# Substitutions in a nanobody directed at a Panacea domain-containing protein

The surface the nanobody covers on this Paenibacillus protein, which contains a Panacea domain, is built from helices, strands and loops, with aromatic side chains interspersed among charged ones. Every structure described here, and every gain, loss or neutral effect, is a computational estimate rather than a measurement.

Target sequence: MRKADSVLLYFLKRRSLSRTEIMKYLYYYEYIHYKHTKRKGTELVFVRWDYGPFEATVYDSLQEYVDSGFLVTNEYINGYGRWACRYTGTCDVDHNLDETEKEVADYVLHEFSTKSFQEMLDLVYSTPPMLKVLEAEEENEGKLLGEVLPMTQTNGTFKRTKAGERGCNQAPCRQRQAPRLRSRVHGSYN

Starting nanobody sequence: QVQLQESGGGTVQPGGSLKLSCSAAPERISLFNVAGWFRQAPGQEREFVAGIATFSTGAYYADSVKGRFTISRDNAMNAVYLQMNSVKAEDTAVYYCAADHSDDLSPSPEDFRYWGQGTQVTVSS

Modelled complex:
Amino acid sequence: MRKADSVLLYFLKRRSLSRTEIMKYLYYYEYIHYKHTKRKGTELVFVRWDYGPFEATVYDSLQEYVDSGFLVTNEYINGYGRWACRYTGTCDVDHNLDETEKEVADYVLHEFSTKSFQEMLDLVYSTPPMLKVLEAEEENEGKLLGEVLPMTQTNGTFKRTKAGERGCNQAPCRQRQAPRLRSRVHGSYN
Amino acid sequence: QVQLQESGGGTVQPGGSLKLSCSAAPERISLFNVAGWFRQAPGQEREFVAGIATFSTGAYYADSVKGRFTISRDNAMNAVYLQMNSVKAEDTAVYYCAADHSDDLSPSPEDFRYWGQGTQVTVSS
């Protein structure tokens, strides 16, 4: 099992996510892990795509684990009246992650659990690897699809969130408004 | 840049059958979350025909084609198909394959970023 698959299953045991949400979670994990350790956390290499960071092998993993029963899918009509699909993990893989990997994964879960979808997009698009490519896109006058997102542009140091200041404790994450209007921002998310 | 390509268009008699194919080669069609078929007759807006989730069995149809048309996918052949049965004169149009990376499996045209160039289907006696 790849490290990326262990992180994927760790997330999906705790949150039911769509394919594009999974991409954001895994990208942000890689960003935070690199920020904390100055090393890559997984085998994933993210590229710029239409909806932000993208890694094609994640889709192969999703299919493999659905076929093996480690994941289940649920199709539903979302709050905009549109069909959507989410993945849910059926097994615990906590033993596959070390303490640092769990801390990074838990940070990502916490950050996104307190955020609207638009706020999650803003966080992802404001990361230094994304900003580097977005800057180059302005000179190119178009998206640089397939361009590798350079984790080496990551700066600063990850700090563990203290108890009582965590996003879930500051706001009722499970009670965030379902009818909140989605808006698109820069980066062509649809 | 990804380019979708349709094939299988042509002339068919009313009540006949035709099968359209869509490929994203060299890309895998399964890398998109949704694929679908749209059609446009001269002087009309492009309309939804059928859509499919590329990673599940979910299929969606316009009311005008339910029971007559079937959308399917074959990951091994790297293709999405539209089987058109019991065709009618009003099915005459240019048929477009479309795909997108959106989580929305909705049939709306604005949800699709990648389009083929179209293949003509003509139903005539």

Residues are numbered sequentially along each chain, without an antibody numbering scheme. In the starting model, the binder's CDR1 meets the target's helical residues Arg19, Tyr59 and Asp60, while CDR2 rests against Arg19 and the strand residues Cys85 and Tyr87. CDR3 spans the target's Trp49, Asp50 and Tyr51, its Ser18 and Thr20, and its Asn78, Arg82 and Trp83. Each step modifies the running best, initially this starting design, and is compared with it.

## 1. G58L + S102I + Y114L

Carrying G58L + S102I + Y114L, the binder is predicted to bind worse than the running best. Originally, Gly58 in CDR2 grazes the target's Glu75, while in CDR3 Ser102 lies against target Tyr51 and Tyr114 hydrogen-bonds to target Asp50. Leucine cannot supply that bond, but the variant has no reliable pose, so the cause remains open.

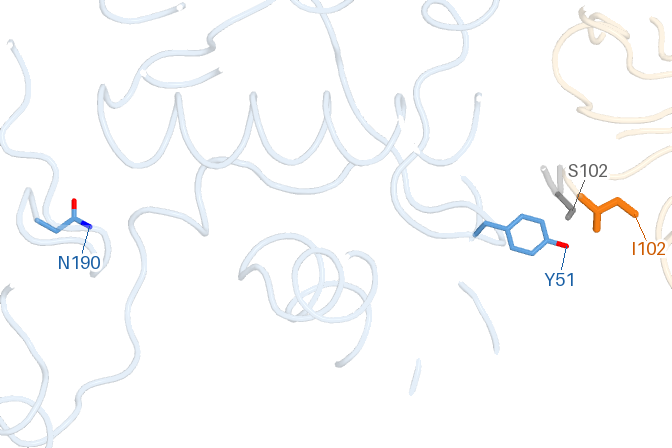
S102I near target Tyr51 and Asn190, with the old side chain gray, the new one orange and target residues blue. Throughout, dashed lines are the polar contacts of just the one model drawn; the text follows the consensus of the predictions, so the two can differ.

## 2. N33V + F55Y

If N33V + F55Y is introduced, the predicted result is severe impairment. The binder's Asn33 (CDR1) hydrogen-bonds to target Arg19 and Tyr59, and its Phe55 (CDR2) packs against Arg19, Cys85 and Tyr87. Valine has no polar group to replace the amide, a plausible cost, although the variant cannot be placed with confidence.

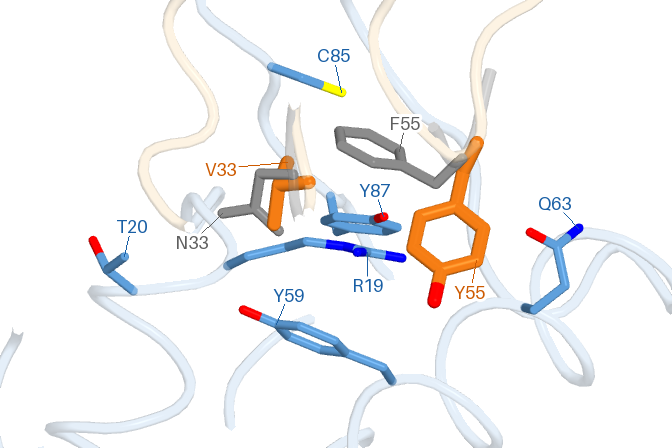
N33V + F55Y laid onto the earlier pose, with target Arg19, Tyr59, Cys85 and Tyr87.

## 3. F55Y

Here F55Y alone keeps predicted binding about steady. The pose shifts, but tyrosine covers the target's Arg19, Cys85 and Tyr87 as phenylalanine does. The added hydroxyl appears tolerated, which points to N33V as the likelier liability in step 2. The starting design remains the running best.

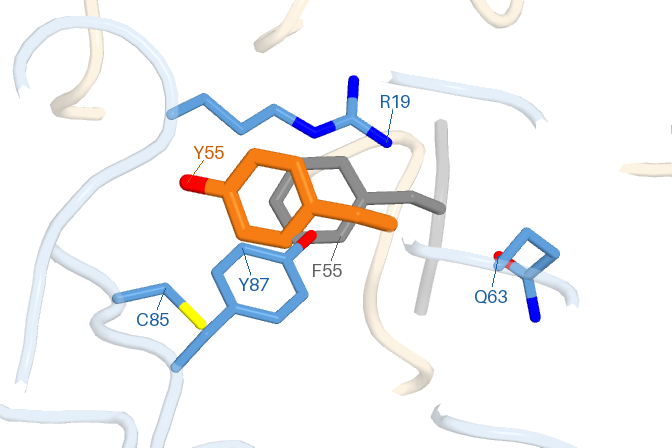
F55Y beside target Arg19, Cys85 and Tyr87.

## 4. P107S + R113K

According to the prediction, the P107S + R113K variant binds the target far better than the running best. Within CDR3, position 107 has no stable contact before or after. Lys113 keeps arginine's packing against target Asp50 and its proximity to the like-charged Lys143, but loses its contacts with Tyr51. In the shifted pose, the binder's Ala53 and Phe55 reach target Trp83.

Replacing proline frees the backbone and may help the loop settle, but the two effects cannot be separated. Both substitutions are carried forward.

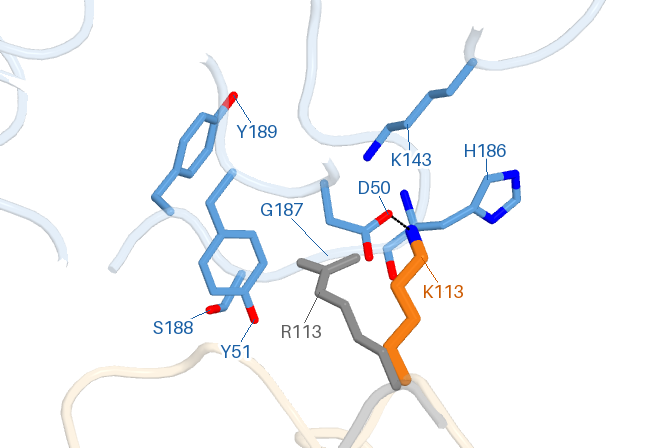
R113K among target Asp50, Tyr51 and Lys143.

## 5. F55Y + S102G + L105Y

The computed annotation for F55Y + S102G + L105Y is affinity-enhancing. In CDR3, Tyr105 preserves leucine's packing and backbone hydrogen bond with target Trp83, extends over Ala84 and Cys85, and hydrogen-bonds to Glu75. Gly102, like serine, only brushes target Tyr51, and the binder's His101 gains a hydrogen bond to Asp50. Binder positions 53 and 55 lose contact with Trp83.

A larger ring with a polar tip seems well suited to these strands, although L105Y is not tested alone. All three substitutions enter the running best.

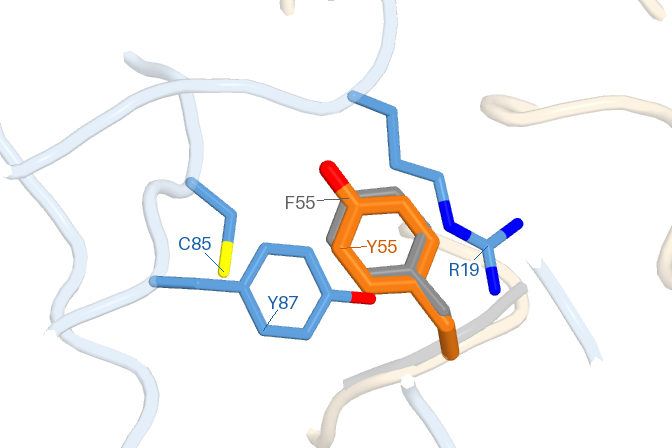
F55Y with target Arg19, Cys85 and Tyr87, the old binder laid onto the new pose.

## 6. D103E + D111E + Y114W

Predicted binding after D103E + D111E + Y114W is much weaker. The longer CDR3 acids keep their main partners: Glu103 hydrogen-bonds to target Ser18 and Thr20, and Glu111 pairs with Arg82. However, they lose packing against Ser18 and Gln177, respectively. Trp114 and the binder's His101 both lose hydrogen bonds to target Asp50, which a new salt bridge from Lys113 apparently cannot offset.

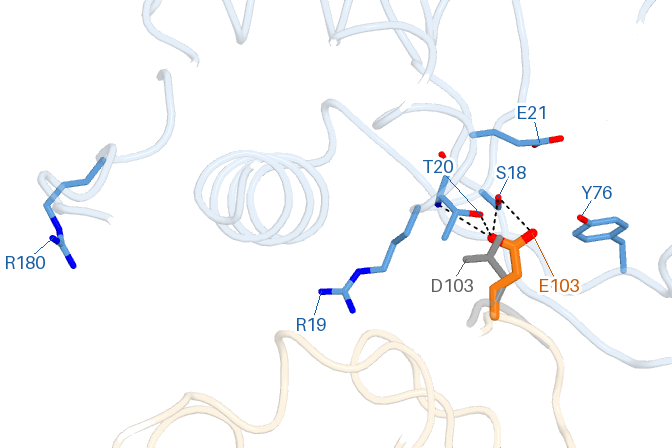
D103E beside target Ser18, Arg19 and Thr20.

## 7. F32L + G58Y + D104R

Carrying F32L + G58Y + D104R, the binder is expected to bind far worse than the running best. Position 32 in CDR1 has no lasting target contact either way, and Tyr58 packs against target Glu75. In CDR3, Arg104 forfeits aspartate's hydrogen bond to target Asn78 and sets a positive charge against Arg82. That charge reversal is a plausible cause, though the shifted pose also loosens packing at target Tyr87, Ser18 and Asp50.

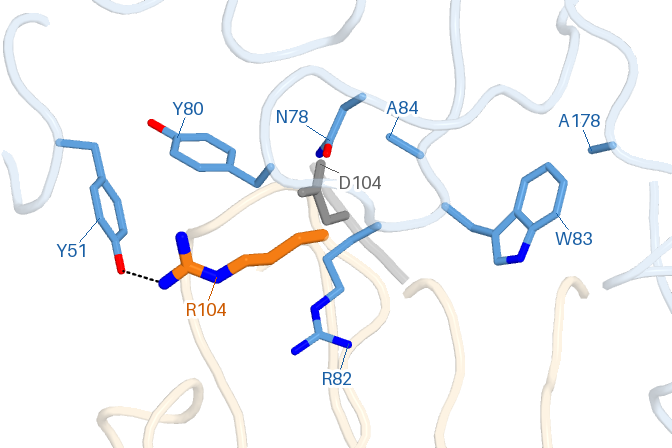
D104R near target Asn78, Arg82 and Trp83.

## 8. Y55L

If Y55L is introduced, the model's verdict is a large impairment, and no dependable pose emerges. The binder's Tyr55 spans target Arg19, Cys85 and Tyr87. Because phenylalanine and tyrosine perform alike in step 3, this site probably needs a broad aromatic face, which branched leucine lacks despite being hydrophobic.

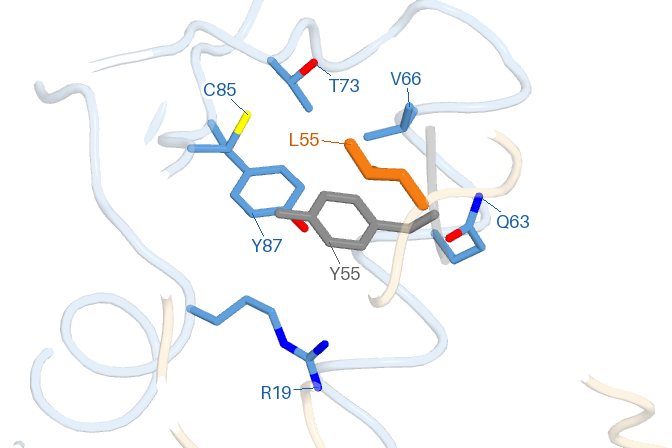
Y55L with target Arg19, Cys85 and Tyr87.

## 9. S108N + Y114K

Here S108N + Y114K lowers predicted binding. Neither residue at CDR3 position 108 engages the target consistently. Lysine might be expected to pair with target Asp50, yet Lys114 finds no steady partner, so tyrosine's packing and hydrogen bond go unreplaced. The binder's His101 also loses its bond to Asp50.

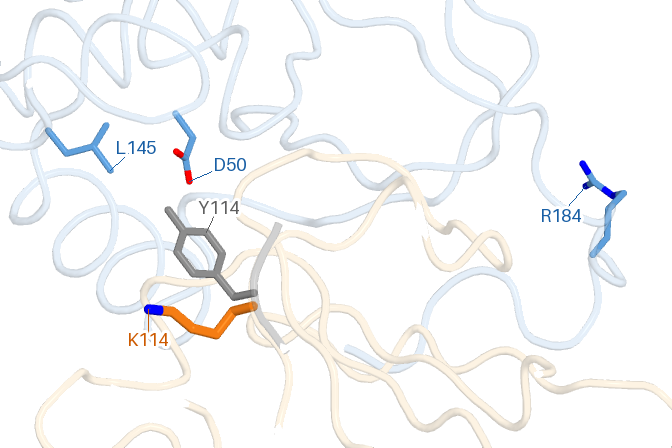
Y114K near target Asp50 and Leu145.

## 10. S56N + G102S + Y114R

In the prediction, the S56N + G102S + Y114R variant binds the target far worse than the running best. Asn56 in CDR2 loses serine's marginal contact with target Cys85, and the restored Ser102 packs against Tyr51. Arg114 does form a salt bridge with target Asp50, but the binder's His101 neither bonds to nor packs against that aspartate any longer. Complementary charge may be a poor substitute for the original arrangement of rings.

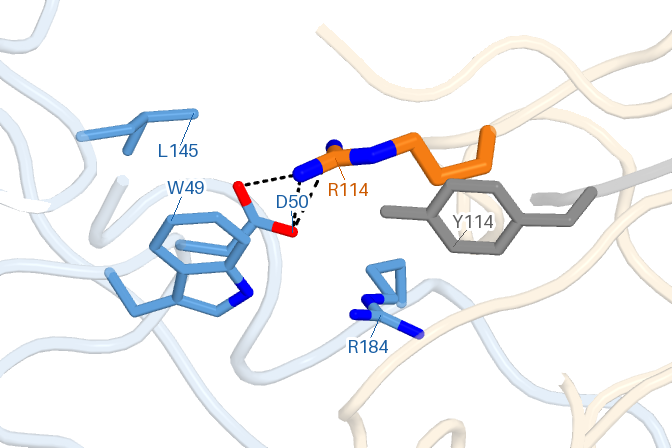
Y114R near target Trp49, Asp50 and Leu145.

## 11. R28K + T57H + G58K

R28K + T57H + G58K is annotated as strongly affinity-reducing in the computation. Arg28 in CDR1 forms a salt bridge with target Asp60 that the shorter lysine fails to maintain, despite sharing its charge. In CDR2, His57 is as detached as threonine, and Lys58 lies against target Glu75 without a salt bridge. Either the lost ion pair or the added bulk could contribute.

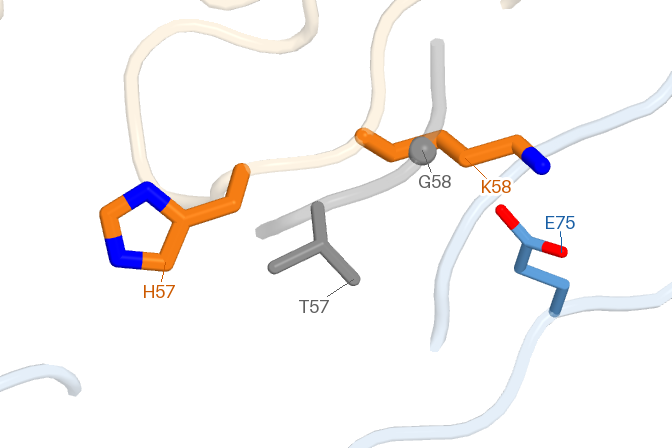
T57H and G58K near target Glu75.

## 12. Y105H + Y114P

Binding after Y105H + Y114P is predicted to be much weaker, and the binder's placement becomes uncertain. Histidine is shorter than Tyr105, which stretches from target Trp83 to Glu75. Proline constrains the CDR3 backbone and lacks the hydroxyl that Tyr114 offers target Asp50. Either substitution could be responsible.

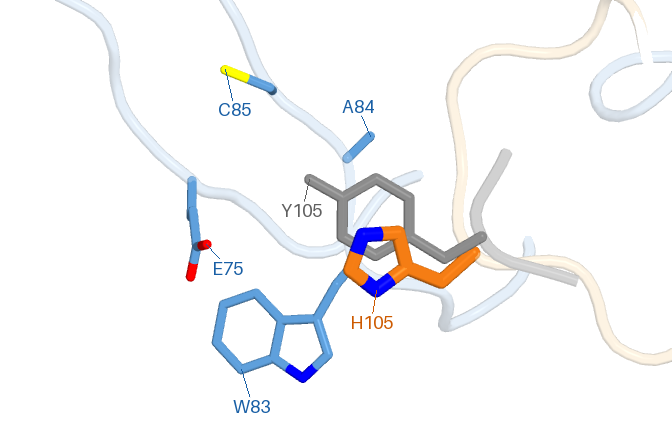
Y105H with target Glu75, Trp83, Ala84 and Cys85.

## 13. Y55F + D104G

Carrying Y55F + D104G, the modelled binder binds far worse than the running best. Phe55 retains target Cys85 but slips from Arg19 and Tyr87. Gly104 only skims target Asn78 and Arg82, without aspartate's hydrogen bond or packing, and the neighbouring Asp103 and Tyr105 lose some packing too. Since the two rings at position 55 perform alike in an earlier background, D104G is the likelier cause.

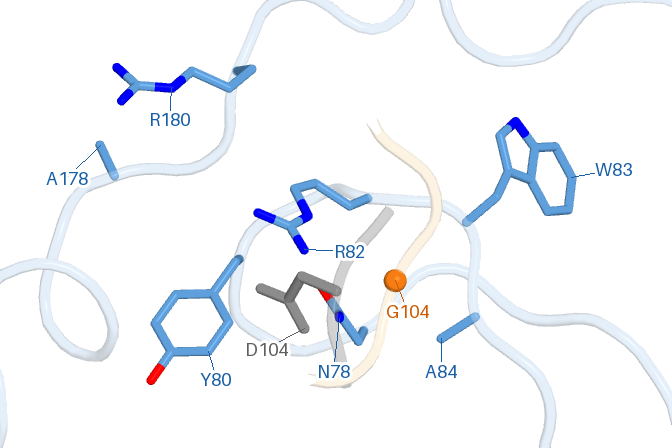
D104G near target Asn78, Arg82, Trp83 and Ala84.

## 14. G102R + Y105L + S108D

If G102R + Y105L + S108D is introduced, marked impairment is expected. Arg102 brings a positive charge close to target Arg82. Leu105 holds target Trp83 but gives up Glu75, Ala84 and Cys85, while Asp108 finds no partner. Repulsion and reduced coverage may both matter, and the shifted pose also breaks hydrogen bonds from the binder's Asn33 and His101, despite forming others.

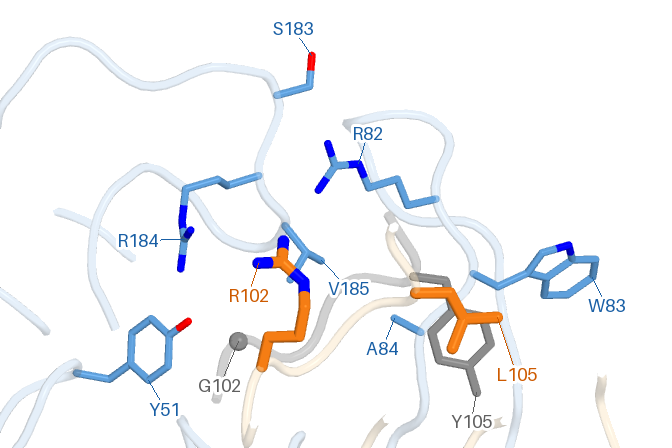
G102R and Y105L with target Tyr51, Arg82, Trp83 and Ala84.

## 15. R28S + L31M + G58E

Here R28S + L31M + G58E sharply lowers computed binding. Met31 in CDR1 packs against target Phe54 and Ala56, which leucine only grazes. However, Ser28 cannot keep the salt bridge to target Asp60, and Glu58 places an acid beside target Glu75. These electrostatic costs probably outweigh the extra packing.

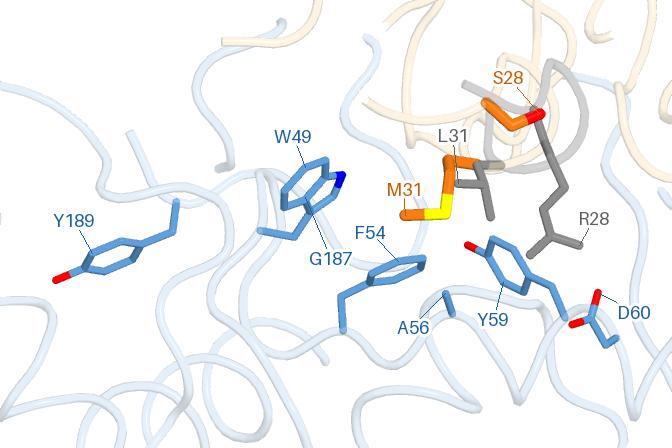
R28S and L31M near target Phe54, Ala56, Tyr59 and Asp60.

## 16. A53F

According to the prediction, the A53F variant binds the target better than the running best. Ala53 in CDR2 has no steady contact, whereas phenylalanine covers target Glu75, Trp83, Ala84 and Cys85. As the pose adjusts, the binder's framework residue Phe48 meets Trp83, and Ser56 hydrogen-bonds to target Thr73 and Glu75. The binder's Tyr105 cedes Glu75 and Ala84.

This isolated substitution suggests that filling the space over the strands is worth that exchange. A53F is carried forward.

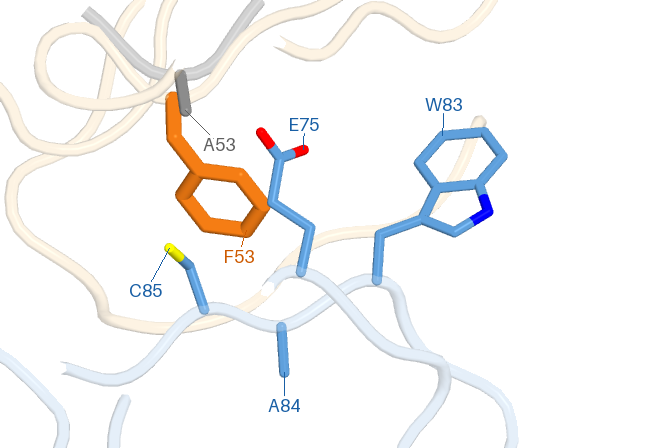
A53F against target Glu75, Trp83, Ala84 and Cys85.

## 17. S56I + G102S

The predicted annotation for S56I + G102S is strongly affinity-reducing. Ile56 packs against target Thr73, Glu75 and Cys85 but cannot make serine's hydrogen bonds to Thr73 and Glu75. The binder's Phe53 loses part of its packing, and Phe48 leaves Trp83. Ser102, like glycine, scarcely reaches target Tyr51, so the contacts point more toward S56I, without isolating it.

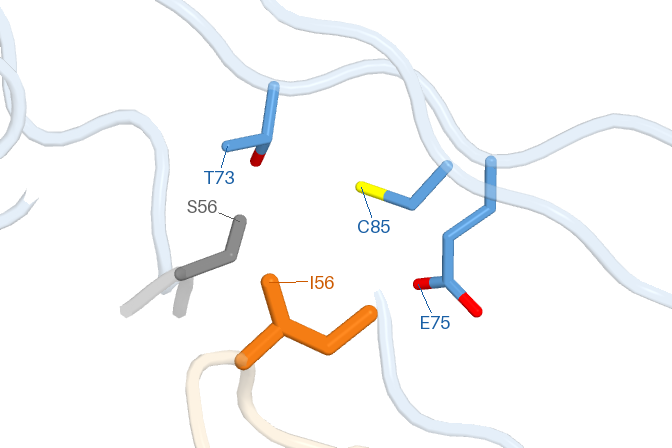
S56I beside target Thr73, Glu75 and Cys85.

## The final design and the target's preferences

The best design overall is that of step 16, carrying A53F + F55Y + S102G + L105Y + P107S + R113K. It is predicted to bind far better than the starting nanobody, and its interface is modelled with confidence.

Final nanobody sequence: QVQLQESGGGTVQPGGSLKLSCSAAPERISLFNVAGWFRQAPGQEREFVAGIFTYSTGAYYADSVKGRFTISRDNAMNAVYLQMNSVKAEDTAVYYCAADHGDDYSSSPEDFKYWGQGTQVTVSS

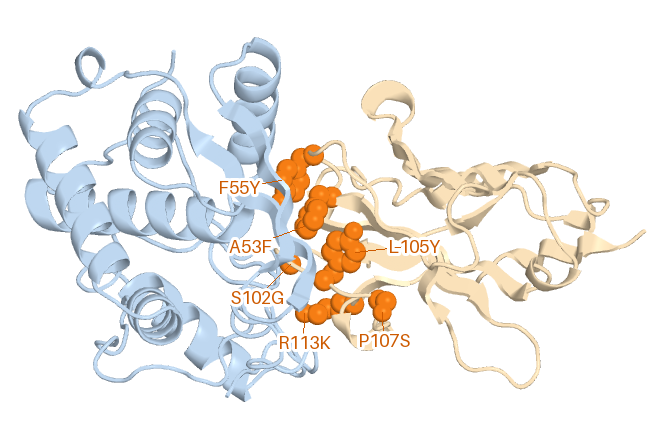
The final complex, with the target pale blue, the binder pale orange and side chains that differ from the start as orange spheres.

The predictions favor aromatic cover over the target's strands. The binder's Phe48, Phe53, Tyr60 and Tyr105 gather around target Trp83, while Tyr55 spans Arg19, Thr73, Cys85 and Tyr87. Single substitutions give the firmest evidence, supporting phenylalanine over alanine at position 53 and a ring rather than leucine at 55.

Around this core, the models favor closely matched polar groups. Binder Arg28 pairs with target Asp60, Asn33 with Arg19 and Tyr59, and the small Ser56 with Thr73 and Glu75. In CDR3, short acids serve the target's polar and basic residues: Asp103 meets Ser18, Thr20 and Arg176, Asp104 meets Asn78 and Arg82, and Asp111 meets Arg82 and Arg180. The binder's His101, Lys113 and Tyr114 converge on target Asp50.

The predictions disfavor positive charge near target Arg82, negative charge beside Glu75, enlarging the binder's Gly58 or Gly102, and replacing its Arg28, Ser56, Asp104 or Tyr114. These cautions all come from combined substitutions, so each remains an inference about the individual position.